Side-chain replacements in a nanobody against a DUF1651 protein

The target is a DUF1651 domain-containing protein from Synechococcus.

Target sequence: MQDRSDRAADASLHPHGGEGWLVNGEQELIVQFRPLGAAPQTQWVELRTFRWVRPHPPVPQSQRRMLRSSAIDAWQHMLKVGWRRCAAPVR

Starting nanobody, numbered sequentially rather than by an antibody scheme: EVQLLESGGGLVQAGDSLRLSCAASGRTSTILTMGWFRQAPGKEREFVAAINLIKDSTYYADSVKGRFTISRDNAKNTVYLQMNSLKPEDTAIYYCAADLIAFDLSDFTPSNVNYWGQGTQVTVSS

Computed backbone of the complex, before any changes:
Amino acid sequence: MQDRSDRAADASLHPHGGEGWLVNGEQELIVQFRPLGAAPQTQWVELRTFRWVRPHPPVPQSQRRMLRSSAIDAWQHMLKVGWRRCAAPVR
Amino acid sequence: EVQLLESGGGLVQAGDSLRLSCAASGRTSTILTMGWFRQAPGKEREFVAAINLIKDSTYYADSVKGRFTISRDNAKNTVYLQMNSLKPEDTAIYYCAADLIAFDLSDFTPSNVNYWGQGTQVTVSS
């Protein structure tokens, strides 16, 4: 059973993107968009980039921070250029 | 991976023009932003110009506005920096940079860039 707090956070942060995971198999990359802080109005989003060559688990490559508005723009355009939303990778 | 190959640097005189090229190869289809940084001796690497490859919007450092123009070819794998009215203070190593994620200027920084070229020297004599 999914925790209610997880669902509420997802709904408040996901309508336009900018939180969650995007994968691009051709680039062998997966990126986590992770808001920094507990408040719904967080200004900063951390992006964690991993190299992911199945069947191996993702390997961290880099991380960076960007403003929430920039993260949403990047997310939306990454979808347009071949990235897909995915669940968090399982180890 | 992505590889960046710069060309077009050289020695010129103040007032001259020079055009730098940066060819991207490898897995280039997901590059969102490309641009140029420069580093003069004893100084930190500084932003020069960038182009968002999705929106075709361009951004420039104040010190180069009106003199430099960033553009790209129709194939979207080569970016150019046209440098007009060159000044001695433009002397630097110019680095091509590419980022898979940066969408706005605030995100296109030396610490955030995913890929760098080797650099090309531009020297402007007075």
């Amino acid at each position: 059973m999914q925790d209610r707090s997880d669902r509420a956070a997802d709904a408040s942060l996901h309508p336009h993107g900018g939180e969650g995971w995007l994968v691009n198999g051709e680039q062998e990359l997966i990126v986590q968009f992770r808001p920094l802080g507990a408040a719904p109005q967080t200004q900063w989003v951390e992006l964690r980039t991993f190299r992911w060559v199945r069947p191996h688990p993702p390997v961290p490559q880099s991380q960076r921070r960007m403003l929430r508005s920039s993260a949403i723009d990047a997310w939306q355009h990454m979808l347009k250029v071949g990235w897909r939303r995915c669940a968090a990778p399982v180890r | 991976e992505v590889q960046l190959l710069e060309s077009g640097g050289g020695l010129v005189q103040a007032g001259d023009s020079l055009r730098l090229s940066c060819a991207a190869s490898g897995r280039t289809s997901t590059i969102l932003t490309m641009g140029w940084f420069r580093q003069a001796p004893g100084k930190e690497r500084e932003f020069v110009a960038a182009i968002n490859l999705i929106k075709d919007s361009t951004y420039y450092a104040d010190s180069v506005k009106g003199r430099f123009t960033i553009s790209r070819d129709n194939a979207k794998n080569t970016v150019y920096l046209q440098m007009n009215s060159l000044k001695p203070e433009d002397t630097a190593i110019y680095y091509c940079a590419a980022d898979l994620i940066a969408f706005d200027l605030s995100d296109f920084t030396p610490s955030n860039v995913n890929y760098w070229g080797q650099g090309t020297q531009v020297t402007v004599s007075s």

All structures and binding effects here are computed, and only experiments could confirm them.

The first mutant, Thr30Ser, is computed to bind about as well as the starting nanobody, which remains the working design. In CDR1 of the binder, Thr30 hydrogen-bonds to target Gln27 and rests against both that residue and target Trp83. Serine, a methyl group smaller, gives up these contacts for a hydrogen bond to the backbone of target Val81. Nearby, binder Arg27 switches its salt bridge from target Glu28 to Glu26. The gains and losses appear to cancel.

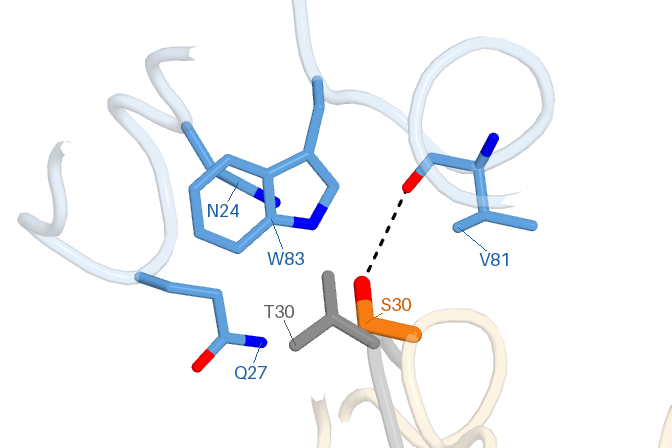
Thr30Ser, with the old side chain in gray, the new one in orange, and target Asn24, Gln27, Val81 and Trp83 in blue. Each close-up shows one of several predicted models, with close polar atoms joined by dashes; the text counts only contacts that most of the models share.

The predicted affinity of Thr30His/Asn114Arg shows no real departure from the working design, so neither replacement is kept. Histidine preserves the hydrogen bond to target Gln27 and reaches the backbone of target Val81, but no longer lies against Trp83. In CDR3, binder Asn114 only grazes target Arg64, whereas arginine brings a positive charge near target Arg51. That repulsion might offset a gain in CDR1, or both changes may matter little.

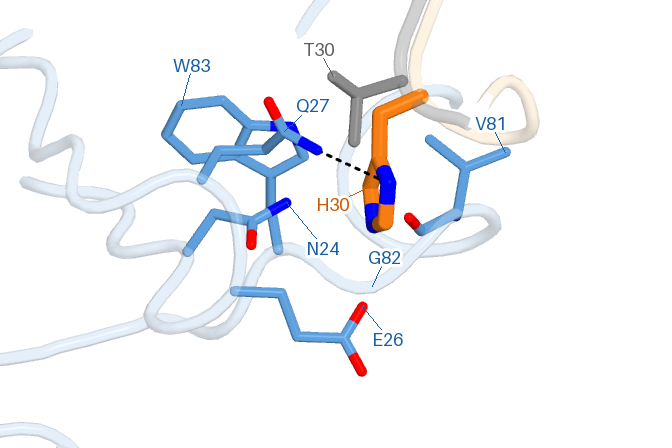
Thr30His among target Asn24, Glu26, Gln27, Val81 and Trp83.

If Phe103Trp/Asp107Asn is introduced, the predicted verdict is improved binding. Binder Phe103 lies on a target helix, against Asp73, Ala74 and His77, and the larger tryptophan ring extends this footprint to Met66 and Ser70. Binder Asn107 keeps the aspartate's contact with target Met66, rests against target Arg64, bonds to it through its own backbone, and also bonds to the backbone of target Arg65. Either the broader packing or the added hydrogen bonding could be responsible. Both replacements enter the working design.

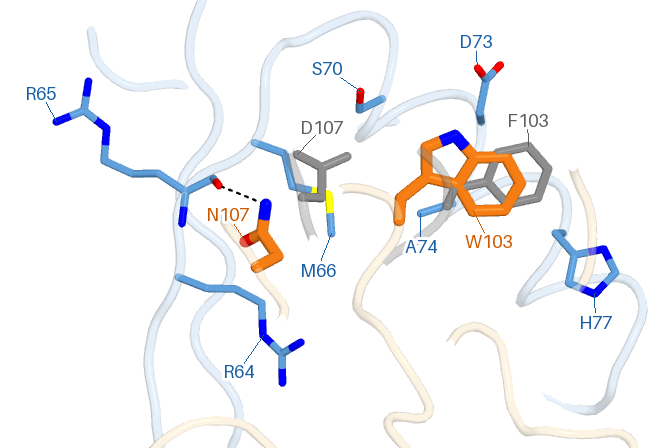
Phe103Trp/Asp107Asn with target Arg64, Arg65, Met66, Ser70, Asp73, Ala74 and His77.

With Ser106Ala/Asn112Ser, predicted binding goes down, and the mutant is set aside. Neither serine nor alanine at binder position 106 has a lasting contact with the target. At binder position 112, the backbone hydrogen bond to target Arg64 survives, but the shorter serine loses the asparagine's packing against that arginine. This is the visible loss, although an effect of alanine on the loop's shape cannot be excluded.

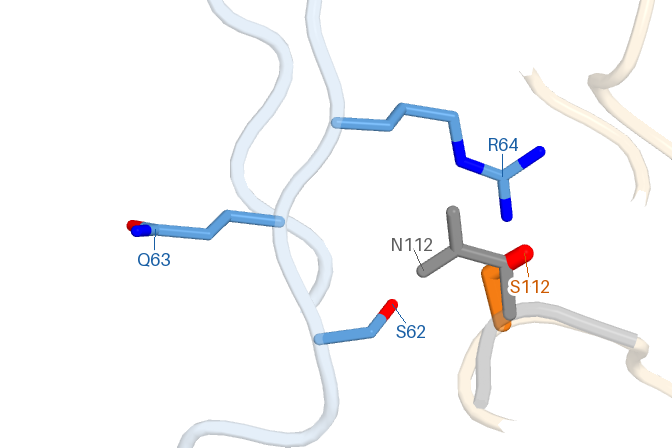
Asn112Ser beside target Ser62, Gln63 and Arg64.

Ile101Val/Tyr115Ser is predicted to be a setback and is not carried forward. In the working design, binder Ile101 leans on target Arg64 and binder Tyr115 hydrogen-bonds to target Gln27. Both replacements shorten a contacting side chain, which may loosen CDR3 in separate places. The mutant cannot be placed reliably on the target, however, so there are no new contacts to check this idea against.

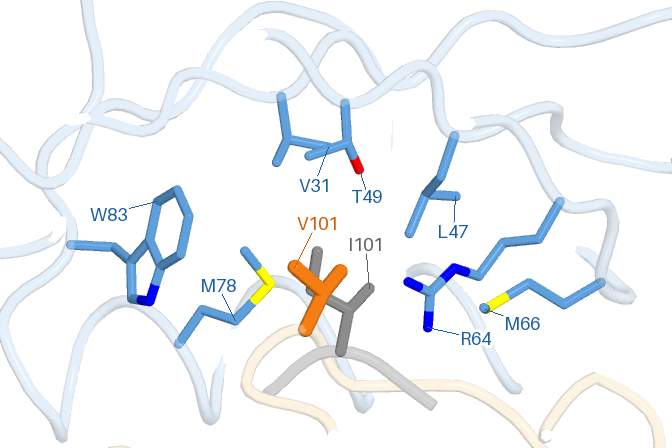
Ile101Val with surrounding target residues including Val31, Leu47, Arg64 and Met78.

Computed against the working design, Ala102Trp/Tyr115Asp is strongly negative for binding and is discarded. Binder Ala102 only brushes target Arg64, and there may be no room here for a tryptophan. Aspartate also removes the tyrosine that bonds to target Gln27. Again no dependable binding arrangement emerges. This mutant and the previous one both lack binder Tyr115, which suggests that it matters, though neither changes it alone.

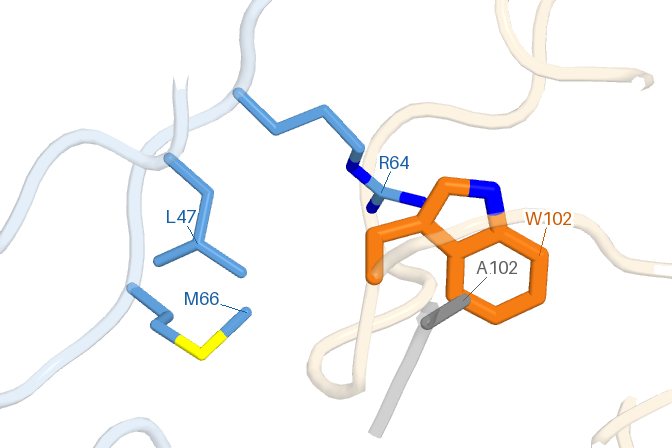
Ala102Trp near target Leu47, Arg64 and Met66.

The modelled affinity of Thr30Ser/Ile101Thr improves on the working design, and both replacements are adopted. Binder Thr30 by now has only glancing contacts, while serine hydrogen-bonds to target Asn24 and the backbone of Val81. Where binder Ile101 simply rests against target Arg64, threonine hydrogen-bonds to it and nestles against target Leu47 and Met78. Having both a hydroxyl and a methyl group seems to suit this partly charged, partly greasy spot. Thr30Ser alone was neutral, which points toward position 101, but that comparison used an earlier design.

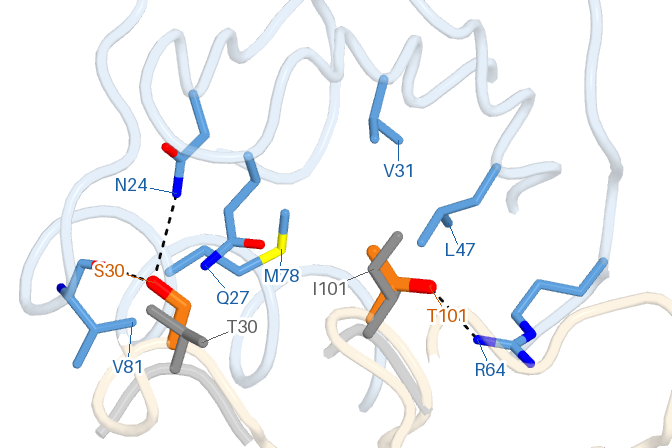
Thr30Ser/Ile101Thr with target Asn24, Gln27, Leu47, Arg64, Met78 and Val81.

Introducing Ser29Lys/Ile54Ala is expected to impair binding, so the working design stands. Binder Ser29 skims target Val81, and lysine comes only loosely alongside target Glu26, Val81 and Gly82, without a salt bridge. In CDR2, alanine still meets target His77, as isoleucine does. It offers much less nonpolar surface to the histidine ring, a plausible cost, but the contacts alone do not settle the cause.

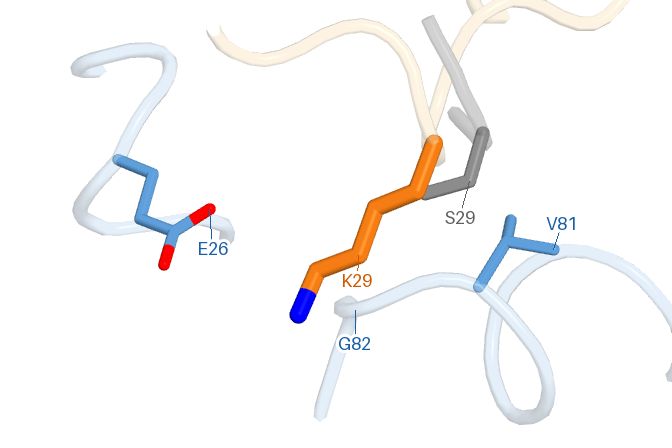
Ser29Lys next to target Glu26, Val81 and Gly82.

With Arg27Lys/Ser106Trp, predicted binding goes up, and this mutant becomes the working design. Lysine does what arginine does at binder position 27, forming a salt bridge with target Glu26 and a backbone hydrogen bond to target Gln27. Tryptophan reaches target Trp44 from a position that had no steady partner. A hydrogen bond also appears between the backbones of binder Glu1 and target Glu26. The new aromatic packing is the most obvious explanation, although the replacements are not tested separately.

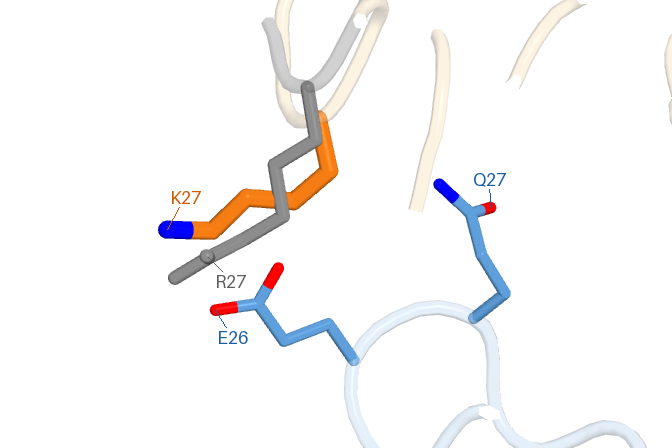
Arg27Lys with target Glu26 and Gln27.

Ser29Lys/Asp104Glu is predicted to be a wash and is not retained. Lysine, like serine, makes only fleeting contact with target Val81. At binder position 104, glutamate keeps the aspartate's charge and its hydrogen bond to target Ser70, adding some packing against that serine. The site apparently accepts an acid of either length.

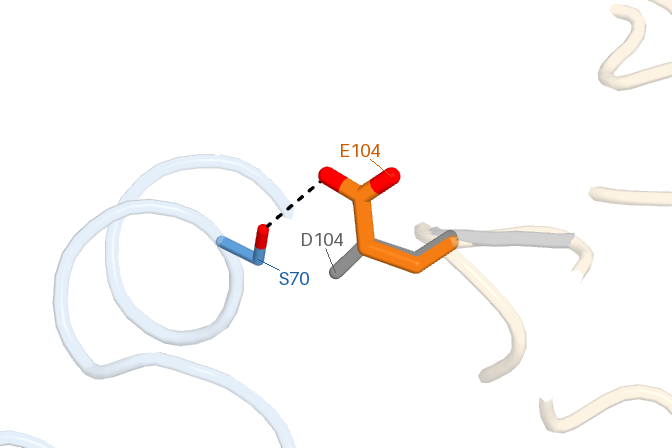
Asp104Glu beside target Ser70.

Compared with the working design, Ser29Phe/Ser30Leu is computed to be sharply negative for binding and is dropped. Both new side chains lie against target Val81, and leucine also meets target Gln27. But leucine cannot make the hydrogen bonds that binder Ser30 offers to target Asn24 and the Val81 backbone. Binder Glu1 and Lys27 lose their backbone hydrogen bonds to the target too, and binder Thr101 parts from target Leu47. Hydrophobic bulk seems a poor exchange for a close polar fit here.

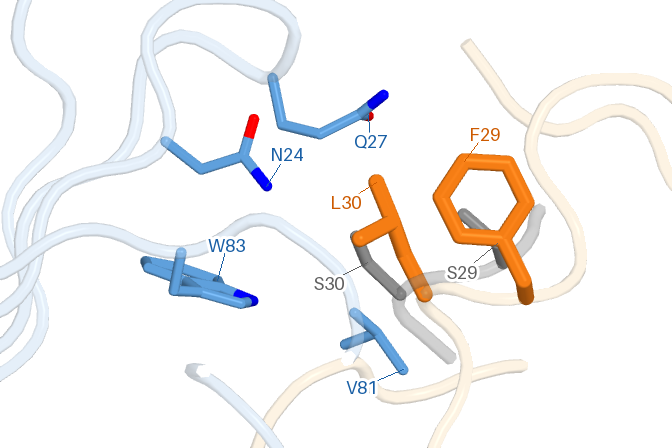
Ser29Phe/Ser30Leu with target Asn24, Gln27, Val81 and Trp83.

For Ser29Lys/Ser111Glu, predicted affinity stays level with the working design, which is left unchanged. Lysine now settles against target Val81, while glutamate, like the serine before it, hardly reaches target Ser62. The backbone bond between binder Glu1 and target Glu26 is lost. Since Ser29Lys has now appeared in two neutral mutants, Ile54Ala looks the likelier cause of the decline when those two were paired.

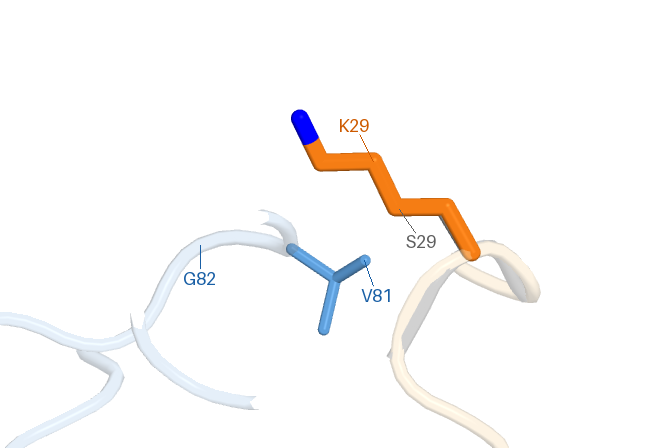
Ser29Lys near target Val81 and Gly82.

If Ser29Arg is introduced alone, the prediction is stronger binding, and the working design takes it up. Where serine scarcely meets target Val81, arginine lies against it and forms a salt bridge with target Glu26. The gain comes despite the loss of binder Glu1's backbone bond to that glutamate. Lysine never makes this bridge from position 29, so positive charge alone seems insufficient. Arginine's longer reach and broad guanidinium group probably make the difference.

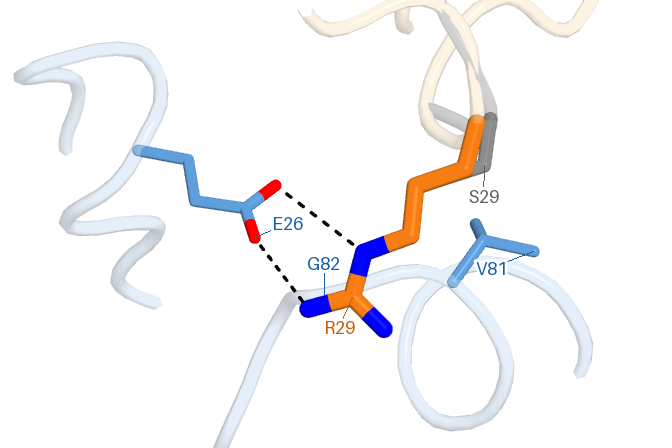
Ser29Arg with target Glu26, Val81 and Gly82.

With Asn112Asp, modelled binding goes down, so asparagine stays. Aspartate remains against target Arg64 and even gains a salt bridge to it. However, the hydrogen bond to the backbone of target Gln63 disappears, as does the backbone bond from binder Asn107 to target Arg64. Asparagine's amide can donate a hydrogen bond, which a carboxylate cannot, and the new charge pair apparently fails to repay the disrupted network.

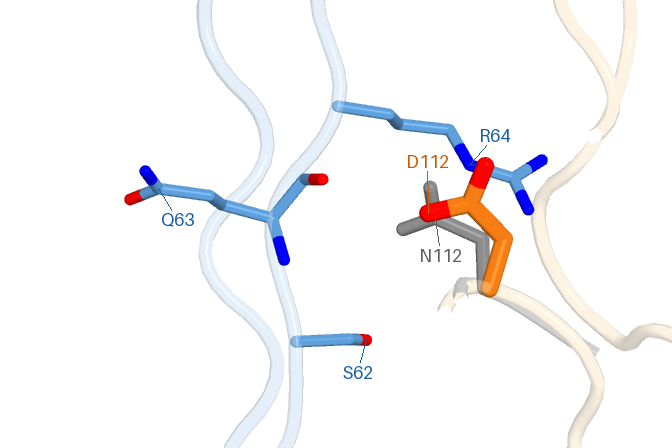
Asn112Asp alongside target Ser62, Gln63 and Arg64.

Leu32Tyr/Ser111Asp is expected to be a large setback and is not kept. Binder Leu32 and Ser111 make only marginal contact with target Met78 and Ser62, respectively. The mutant's position on the target is too uncertain for contacts to explain the result. Glutamate was tolerated at position 111 in an earlier pair, so suspicion falls on the bulky tyrosine, which might crowd the target helix or distort the binder's own loops.

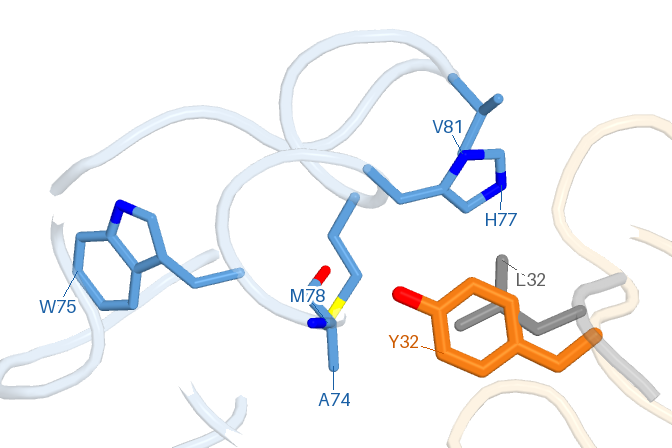
Leu32Tyr with target Ala74, Trp75, His77, Met78 and Val81.

Computed against the working design, Ser111His is flat for binding, and serine is retained. Histidine turns a faint touch on target Ser62 into real packing, and binder Asn112 gains a hydrogen bond to the same residue. Extra contacts need not bring a benefit, perhaps because these polar groups are about as well satisfied by water.

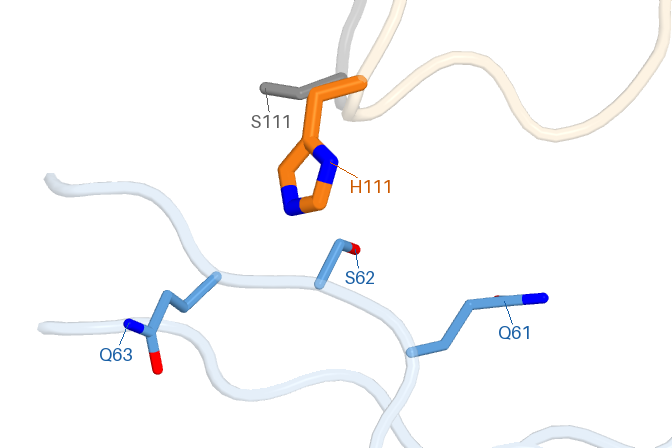
Ser111His beside target Gln61, Ser62 and Gln63.

The expected affinity of Thr109Asp is essentially that of the working design, which again stays as it is. Both side chains sit at the fringe of target Arg64, and the acid forms no salt bridge. Elsewhere, binder Asn112 bonds to target Ser62 and binder Tyr115 settles against target Gln27, while binder Asn107 loses its backbone bond to target Arg64. These shifts seem to balance.

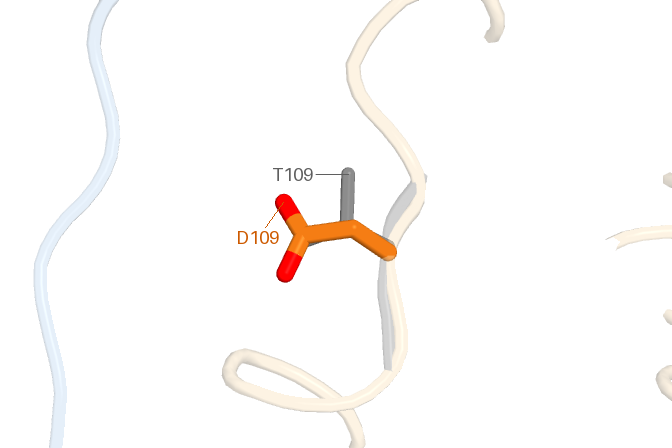
Thr109Asp, with no target residue near enough to be drawn.

Introducing Arg29Glu/Asp104Tyr is predicted to impair binding severely, and the mutant is rejected. No trustworthy complex is obtained, so the reasoning must rest on the old contacts. Glutamate puts a negative charge where binder Arg29 pairs with target Glu26, probably turning attraction into repulsion. Tyrosine puts a large ring in place of the acid that bonds to target Ser70. Either or both could be to blame.

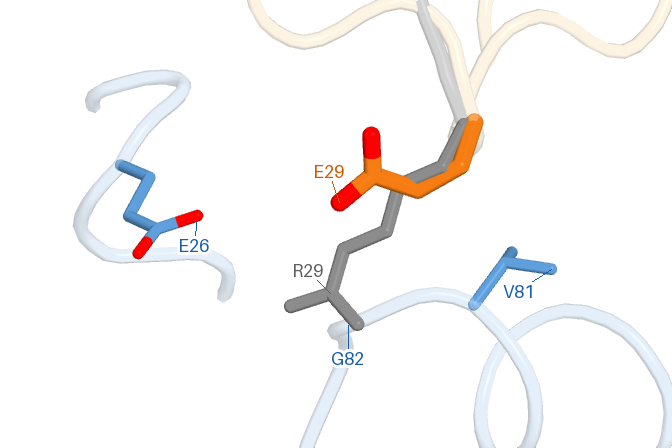
Arg29Glu near target Glu26, Val81 and Gly82.

With Trp103Phe/Thr109Glu, computed binding falls, and the working design is kept. Phenylalanine still covers target Asp73 and Ala74 but lets go of Met66, Ser70 and His77, while glutamate finds no stable partner. Binder Asp104 gains a bond to the backbone of target Leu67, and binder Asn112 loses its bond to the backbone of target Gln63. Because aspartate alone was neutral at position 109, the smaller ring is the more probable cause.

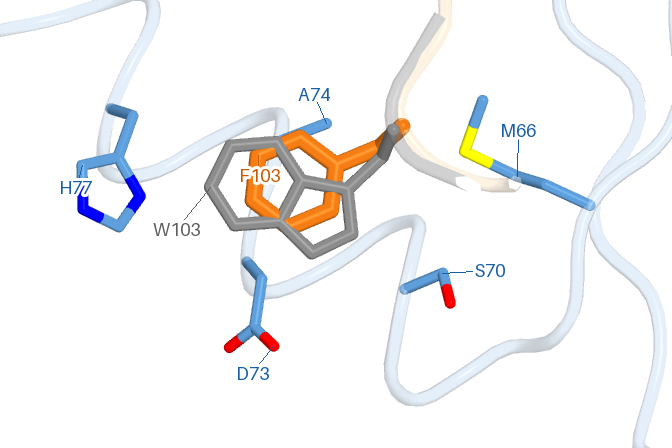
Trp103Phe against target Met66, Ser70, Asp73, Ala74 and His77.

The best design overall carries Arg27Lys/Ser29Arg/Thr30Ser/Ile101Thr/Phe103Trp/Ser106Trp/Asp107Asn. It is predicted to bind far better than the starting nanobody, and its interface is modelled with confidence.

Final sequence: EVQLLESGGGLVQAGDSLRLSCAASGKTRSILTMGWFRQAPGKEREFVAAINLIKDSTYYADSVKGRFTISRDNAKNTVYLQMNSLKPEDTAIYYCAADLTAWDLWNFTPSNVNYWGQGTQVTVSS

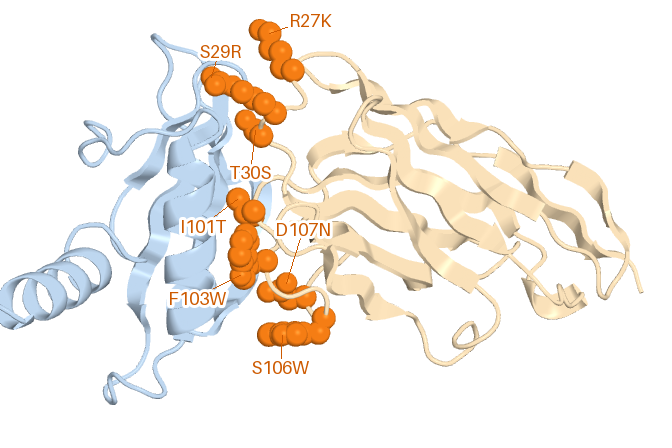
The whole final complex, with the target in pale blue, the binder in pale orange and the side chains that differ from the start as orange spheres.

Against this target, the predictions favor a CDR1 that makes specific polar contacts. Lysine or arginine serves at binder position 27, beside target Glu26, while position 29 does best with arginine, which bridges to that glutamate and is the only replacement to give a predicted gain on its own. At position 30 they favor a small hydrogen-bonding residue, such as serine, facing target Asn24 and the Val81 backbone. In CDR2, isoleucine at position 54 appears worth keeping against target His77.

In CDR3, the predictions favor broad aromatic surfaces, with binder Trp103 across the target helix from Ser70 to His77 and binder Trp106 against target Trp44. Target Arg64 is the polar hub, held by a salt bridge from binder Asp99, a hydrogen bond from binder Thr101, and contacts from binder Asn107 and Asn112, whose neutral amides bond to the neighboring target backbone. An acid at binder position 104 serves target Ser70, binder Leu100 covers target Gln27 and Trp83, and binder Tyr115 bonds to target Gln27. Many of these preferences rest on paired replacements or on contacts alone.

The predictions disfavor an acid at binder position 112. With less certainty about the individual cause, they also disfavor hydrophobic bulk at positions 29 and 30, negative charge at 29, large rings at 32, 102 and 104, and smaller side chains at 54, 103, 112 and 115. Positions 109 and 111 lie at the margin, where none of the replacements tried offers a predicted gain.